The target is a four helix bundle protein from Bacillales.

Target sequence: MWVPDFRKNALYQRSLDLAHEVYRTVEEDGENIEETEAIQLRKRVVRITKKITHAIVQQNIKMKFKSLNEAKLELELLLKQVYKLCDKKRIDEFNGFNIDYYADQVIKLTNHYFGKYRKEKPSCKD

Starting minibinder sequence: MKIKDLSEEEFKELVQELADLLKEKDVDGAIEVMKEYDDPNTGAVAIYVLILLQEEGGISAEELDELSDKVMEEFLKFYFELEYNR

Co-folded model of the target and the binder:
């Protein structure tokens, strides 16, 4: 159809998968996770998904690059937090592995789009 | 109903309806419209509408950031509840 939709975009779909896995983990491990930790984990995946979506729908290449870089930063912070919580036995090790799996896929896809945009964009200046 | 099945006219009506709601910061109203489609693409369409509003001067960049956070949070909650918690 003439209207593009985002189901063809693997980065968008994987970001939803990651967000779902984090939401599921916070629910399942909720007895062992402090309320502030659960809130922060959910807010991180909301930001990740938002920035990825902004990058996908935005036409301005500079803004796409900015949004992808911010999403990558948030993905790295999410994983550091998840690893810390797994070390403290607040997140089940299996759930931590699942989050890592999806986060790694999202990171790889963001790096793919970084490479694509750098090849198409003149280096530095305006 | 799926967003991909909308005609061009139907999609423009959806975009306008979401824009009217989001310009007034009616996130709850926007979410109710999105629930009609049961389609994860509605989250992306809502963010697209917010970007259009900001480009047209209907909302500020700060409002875009704030409303995008709220919209995405509410979208993820209802989408996951439909998929897993029932």
């Amino acid at each position: 159809m003439w209207v593009p939709d985002f189901r063809k975009n693997a980065l968008y779909q994987r970001s939803l998968d990651l967000a779902h896995e984090v939401y599921r983990t916070v629910e399942e491990d909720g007895e062992n996770i402090e309320e502030t930790e659960a809130i922060q984990l959910r807010k991180r995946v909301v930001r990740i998904t938002k920035k990825i979506t902004h990058a996908i729908v935005q036409q301005n290449i500079k803004m796409k690059f900015k949004s992808l870089n911010e999403a990558k930063l948030e993905l790295e912070l999410l994983l550091k937090q998840v690893y810390k919580l797994c070390d403290k036995k607040r997140i089940d090790e299996f759930n931590g592995f699942n989050i890592d799996y999806y986060a790694d896929q999202v990171i790889k896809l963001t790096n793919h789009y970084f490479g694509k945009y750098r090849k198409e964009k003149p280096s530095c200046k305006d | 109903m799926k967003i991909k099945d909308l005609s061009e006219e139907e999609f423009k009506e959806l975009v306008q309806e979401l824009a009217d709601l989001l310009k007034e910061k009616d996130v709850d109203g926007a979410i109710e419209v999105m629930k009609e489609y049961d389609d994860p693409n509605t989250g992306a369409v809502a963010i697209y509408v917010l970007i259009l509003l900001q480009e047209e001067g209907g909302i500020s960049a700060e409002e875009l950031d704030e409303l995008s956070d709220k919209v995405m949070e509410e979208f993820l909650k209802f989408y996951f509840e439909l998929e897993y918690n029932r």

All structures and effects on binding described here come from computation, not from experiment.

With E55N in place, the binder is predicted to roughly match the starting design, which serves as the first reference. Glu55, in binder helix 3, only grazes Gln58 of the target, and the shorter, neutral asparagine finds no lasting partner. Elsewhere, binder Asn41 comes to rest against target Arg7. The charge at position 55 appears to matter little, and the substitution is not kept.

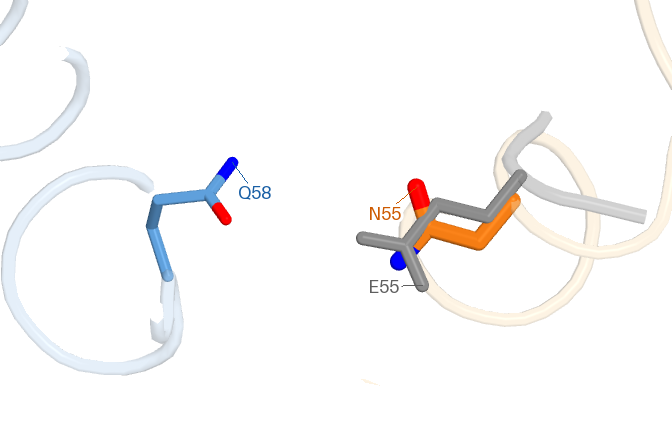
E55N beside target Gln58, with the old side chain in gray, the new one in orange and the target's residues in blue. Only one of the repeated predictions is pictured each time, with dashes for its possible hydrogen bonds; the description keeps to bonds found in a majority of the models.

The predicted effect of S68A on binding is neutral. In binder helix 4, serine and alanine both lie against target Lys50, and the variant also shows a hydrogen bond from binder Tyr84 to the backbone of target Arg24. A small side chain seems sufficient at position 68, with or without a hydroxyl. The starting design remains the reference.

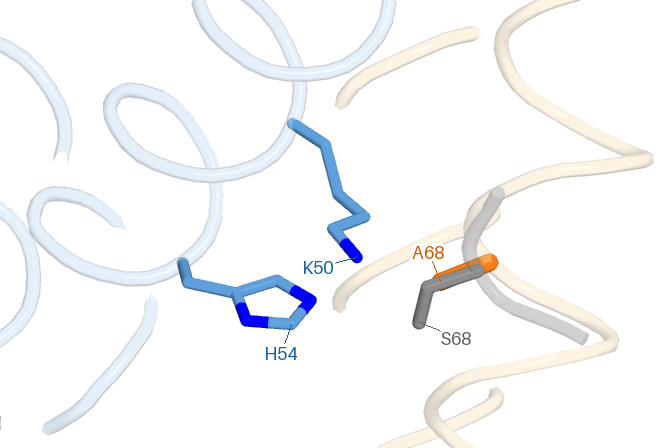
S68A with target Lys50 and His54.

For I47A combined with L76Y, modelled binding to the target is lower. Ile47 in binder helix 3 sits against target Thr53 and His54, which alanine can scarcely reach. In helix 4, Leu76 meets target Ala19 and Val46, whereas tyrosine contacts Leu16, Val46 and Thr49 and hydrogen-bonds to target Tyr12. Binder Asp69 also loses its packing against target Lys50. Either the space left by alanine or the bulk of tyrosine could be responsible, and both substitutions are discarded.

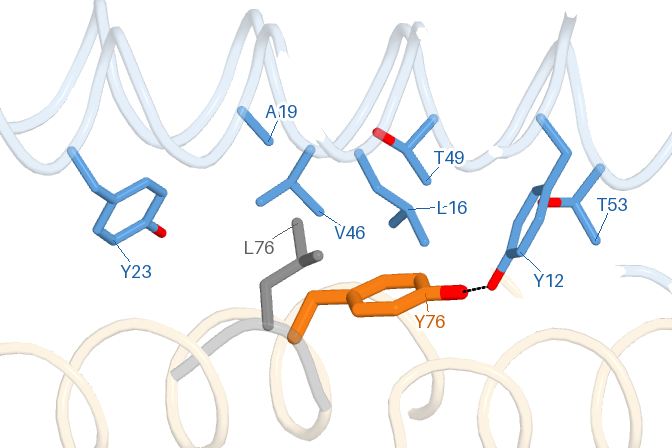
L76Y among target Tyr12, Leu16, Ala19, Tyr23, Val46, Thr49 and Thr53.

Under E73W, the computed interaction is essentially undisturbed. Glu73 in binder helix 4 touches target Val46, and tryptophan keeps that contact while extending to Arg42 and Lys43. Covering these long, flexible side chains may offer little net benefit, so a wider footprint need not mean a better design. Glu73 is retained.

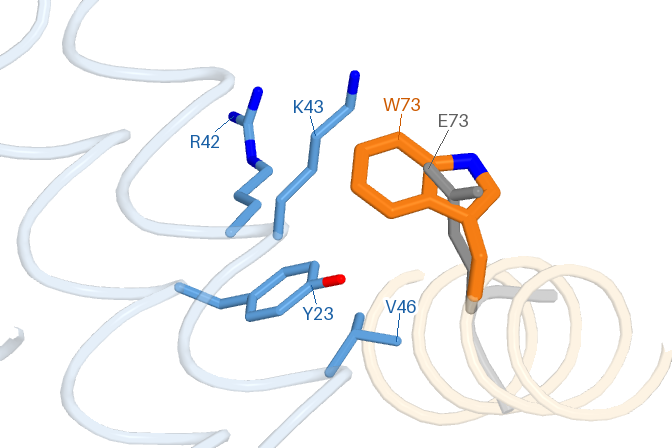
E73W with target Tyr23, Arg42, Lys43 and Val46.

E83L makes predicted binding stronger. Glu83, near the end of binder helix 4, has no stable contact with the target, but leucine settles against target His20. Binder Asn41 also gains contact with target Arg7, although it does so without benefit in the E55N variant. The likelier explanation is therefore local: a nonpolar side chain can cover the histidine ring without the cost of stripping water from a carboxylate. This variant becomes the reference.

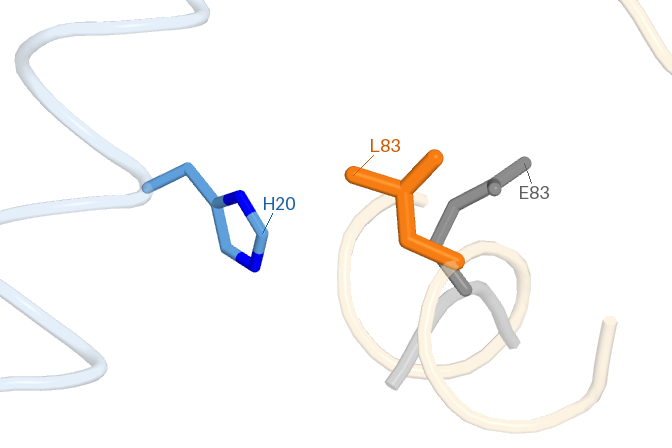
E83L next to target His20.

With D65Q and S68W in place, the binder is predicted to underperform the reference by a wide margin. Both positions lie in binder helix 4. In the current reference, Asp65 forms a salt bridge with target Lys50, while Ser68 touches that lysine and hydrogen-bonds to target His54. The variant cannot be placed reliably on the target, so its contacts are unknown. Removing the charge and forcing an indole ring into a small site are both plausible causes, and neither substitution is carried forward.

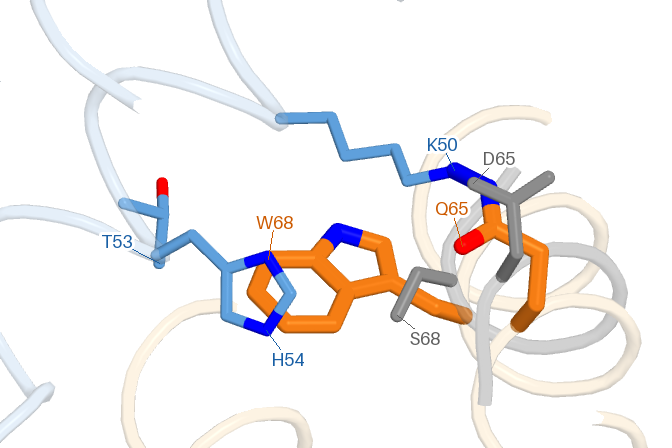
S68W and D65Q with target Lys50, Thr53 and His54.

The effect of Y79M on modelled binding is neutral. Tyr79 in binder helix 4 only brushes target Leu16, and methionine makes no persistent contact. Nearby, binder Leu76 picks up target Tyr23, and binder Phe80 and Tyr84 reach target Arg24, while Phe80 leaves target Ala19. Position 79 appears peripheral, and the reference is unchanged.

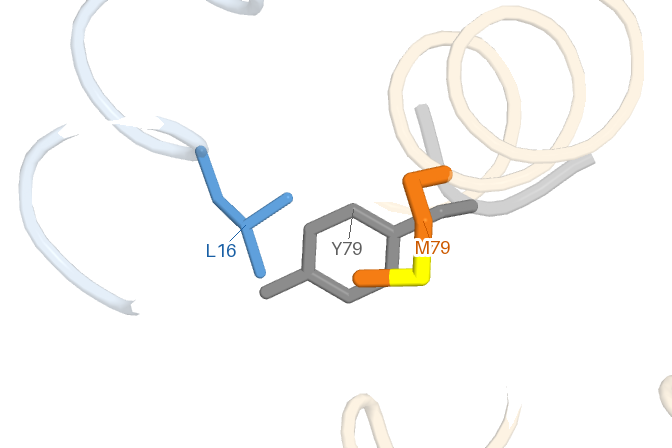
Y79M near target Leu16.

For L76G, predicted binding to the target is far lower. Leu76 projects from binder helix 4 onto target Ala19 and Val46, whereas glycine has only a faint contact with target Tyr23. The binder shifts as a whole: its Asn41 no longer lies against target Arg7, its Val45 leaves target Phe6, and its Ser68 loses the hydrogen bond to target His54. These distant losses suggest that leucine is a hydrophobic anchor, although glycine may also destabilize the helix. Leu76 stays.

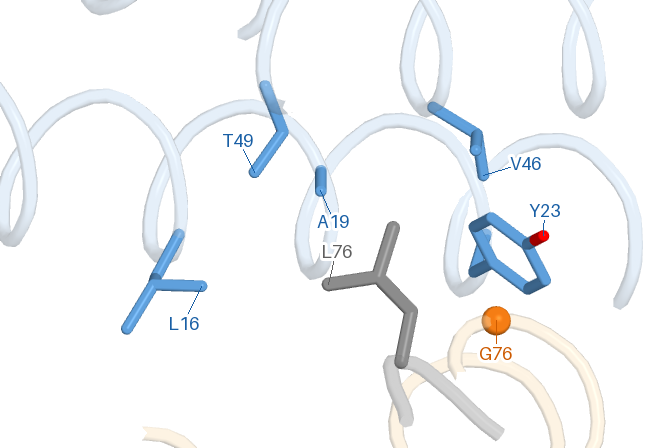
L76G among target Leu16, Ala19, Tyr23, Val46 and Thr49.

After F75Y and Y79L together, the interaction is expected to be largely undisturbed. Phe75 in binder helix 4 skims target Tyr12 and Leu16, and tyrosine holds no steady contact, while position 79 stays in marginal touch with Leu16. Binder Leu76 gains target Tyr23, and binder Phe80 trades target Ala19 for Arg24. Meanwhile, binder Lys4 approaches the similarly charged target Arg7, binder Ala44 loses its backbone hydrogen bond to target Tyr12, and binder Val45 parts from target Phe6. These changes may offset one another, and the pair is not adopted.

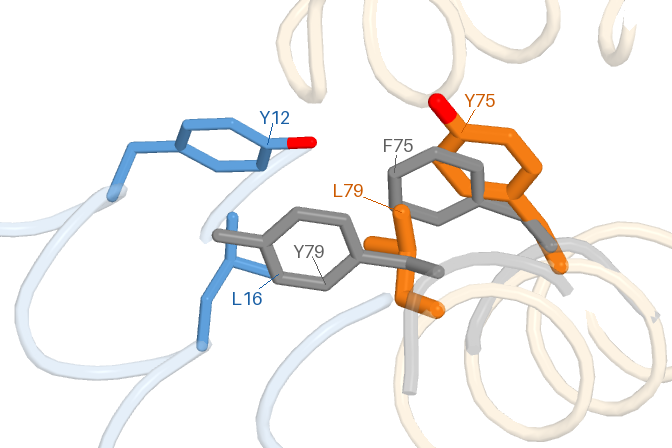
F75Y and Y79L with target Tyr12 and Leu16.

P40W makes computed binding weaker. Pro40 in binder helix 3 hydrogen-bonds through its backbone to target Tyr12. Tryptophan preserves this bond, adds another to target Gln13, and lies against Gln13 and Leu16. Elsewhere, binder Val45 loses target Phe6, binder Ser68 loses its bond to target His54, and binder Phe80 gives up target Ala19 for Arg24 and Glu27. The large ring may make its local contacts at the expense of the overall fit, or proline may help shape the helix. Pro40 is kept.

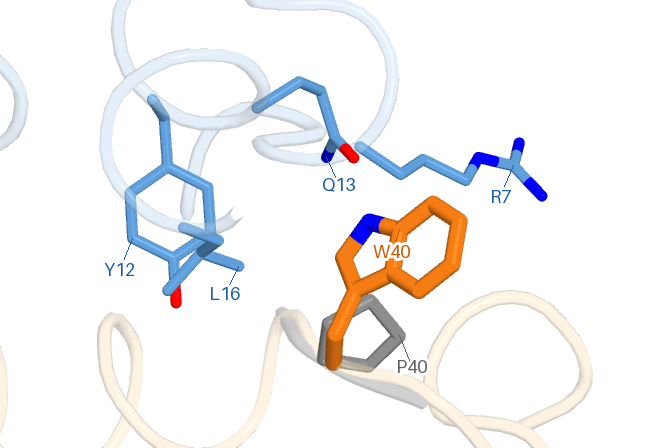
P40W with target Arg7, Tyr12, Gln13 and Leu16.

With D69M in place, the binder is predicted to outperform the reference. Asp69 in binder helix 4 rests against target Lys50 and forms a salt bridge with it. Methionine gives up that bridge and stretches across target Lys43, Val46 and Arg47, while binder Leu76 loses touch with target Ala19. Lysine and arginine have long hydrocarbon stems, which together with valine apparently offer a nonpolar patch worth more here than the ion pair. D69M joins E83L in the reference.

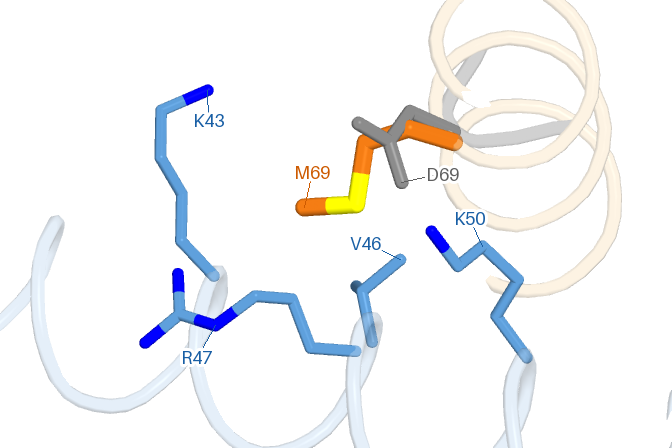
D69M with target Lys43, Val46, Arg47 and Lys50.

The computed effect of E36K on binding is neutral. Position 36 lies in binder helix 2, and neither glutamate nor lysine engages the target consistently. The charge reversal is presumably too remote from the interface to matter, and it is not retained.

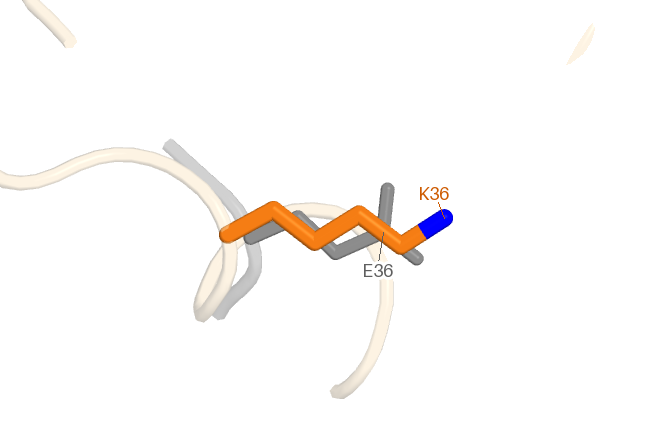
E36K, with no target residue close enough to be drawn.

For K77E together with Y84K, predicted binding to the target is higher. Neither original residue, both in binder helix 4, has a lasting target contact in the reference. Glu77 now lies against target Tyr23, and Lys84 forms a salt bridge with target Glu27. The pair seems to extend the useful face of the helix through added packing and complementary charge, although the contribution of each cannot be separated. Both enter the reference.

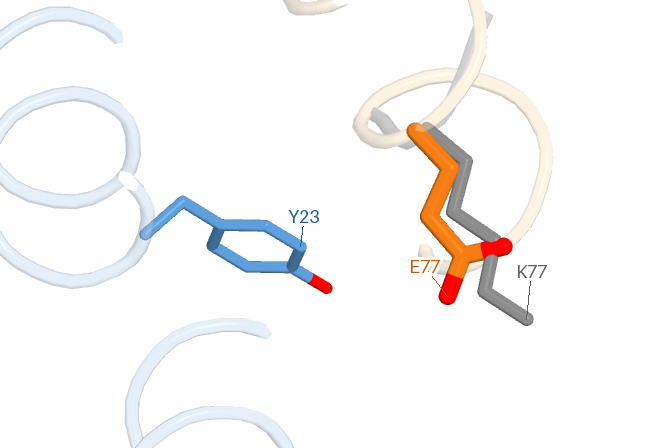
K77E beside target Tyr23.

Due to F11L, the modelled interaction is severely undermined. Phe11 in binder helix 1 touches target Val3, and so does leucine. Binder Val15 gains target Met1, while binder Ile51 loses target Gln58 and binder Met72 loses target Thr53. These modest changes do not readily explain so large a decline. One possibility is that the aromatic ring supports the arrangement of the binder's own helices. Phe11 remains.

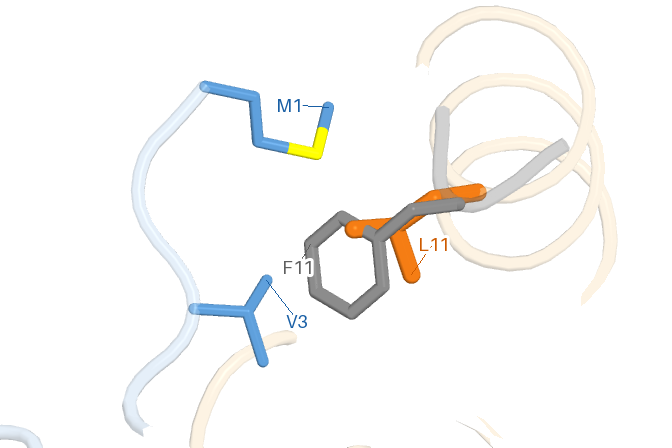
F11L with target Met1 and Val3.

S68R makes predicted binding weaker. Arginine at this helix 4 position still contacts target Lys50, but lacks the hydrogen bond that serine makes to target His54. Because alanine is tolerated in the starting design, the missing hydroxyl is probably not the whole explanation. Bulk, or a positive charge beside Lys50, is more likely to blame, and a limit on size would also fit the variant containing S68W. The reference keeps Ser68.

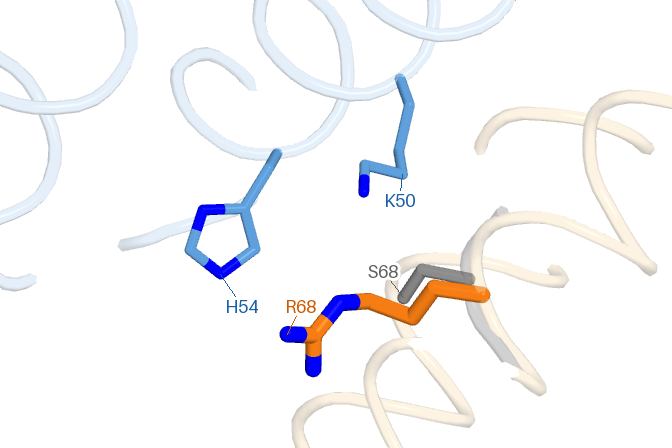
S68R with target Lys50 and His54.

With K4S and K12E in place, the binder is expected to perform about as well as the reference. Lys4, in a binder loop, is only just in touch with target Arg7, and Lys12 in helix 1 leans on target Met1. Neither replacement maintains a target contact. These outlying interactions appear dispensable, unless the two substitutions cancel each other, and the pair is set aside.

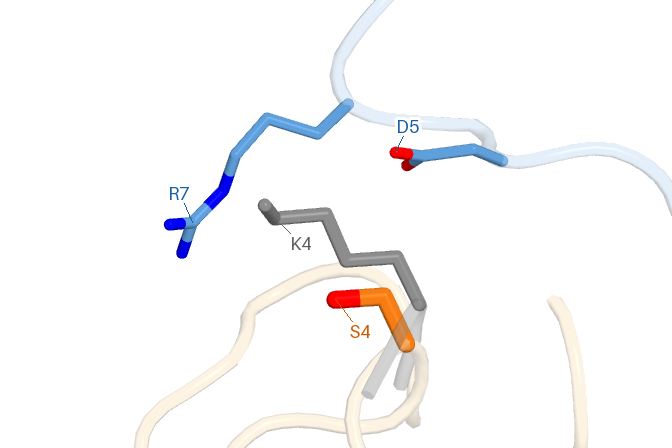
K4S near target Asp5 and Arg7.

The effect of Y48F on predicted binding is neutral. Tyr48 in binder helix 3 covers target Val57, and phenylalanine does the same while also reaching target Trp2. The ring seems to supply the useful contact, with little role for the hydroxyl. The substitution is not carried forward.

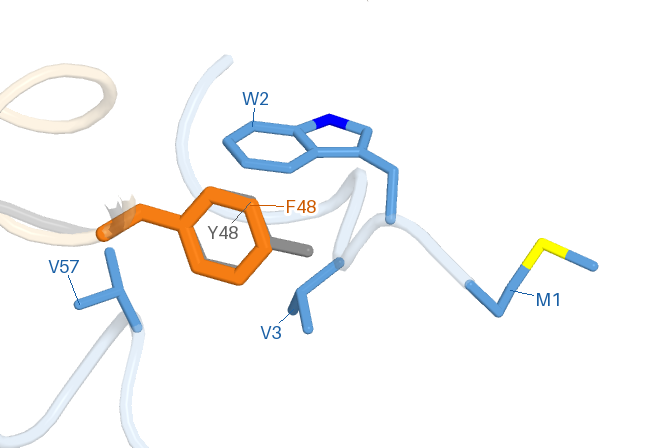
Y48F with target Met1, Trp2, Val3 and Val57.

The best design overall thus carries D69M, K77E, E83L and Y84K, all in helix 4. It is predicted to bind far better than the starting design, and its interface is modelled with confidence.

Final sequence: MKIKDLSEEEFKELVQELADLLKEKDVDGAIEVMKEYDDPNTGAVAIYVLILLQEEGGISAEELDELSMKVMEEFLEFYFELLKNR

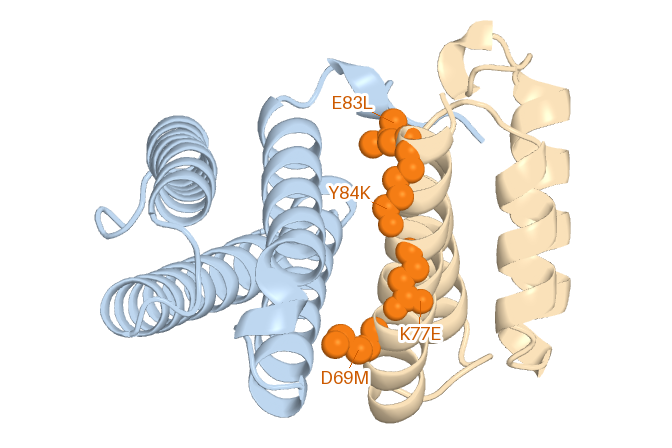
The final complex, with the target in pale blue, the binder in pale orange and the side chains that differ from the start as orange spheres.

Against this target, the predictions favor a long, largely nonpolar face on binder helix 4. Met69, Met72 and Leu76 gather around target Val46 and between them cover Thr49, Thr53 and the neighboring basic side chains. Further along, binder Phe80 meets target Ala19, His20 and Tyr23, and leucine is preferred to glutamate at position 83, beside His20. Complementary charges border this face, with binder Asp65, Glu73 and Lys84 pairing with target Lys50, Lys43 and Glu27, respectively. Position 73 tolerates tryptophan in the starting design, however, and the support for Lys84 comes only in combination with Glu77.

Binder helix 3 supplies the other main surface. Pro40, Asn41, Ala44 and Val45 fit against the target's Phe6 and Tyr12 region, Ile47 and Ile51 flank target His54, and either tyrosine or phenylalanine at position 48 covers target Val57. In helix 1, the predictions strongly prefer phenylalanine to leucine at position 11.

They disfavor removing the side chain of binder Leu76, placing tryptophan at position 40 or arginine at position 68, and the combinations I47A with L76Y and D65Q with S68W. The substitutions tested at binder positions 4, 12, 36, 55, 75 and 79 make little difference, and extra contacts alone do not ensure a gain. The favored binder keeps its hydrophobic anchors, stays small at position 68, and presents aliphatic side chains at positions 69 and 83.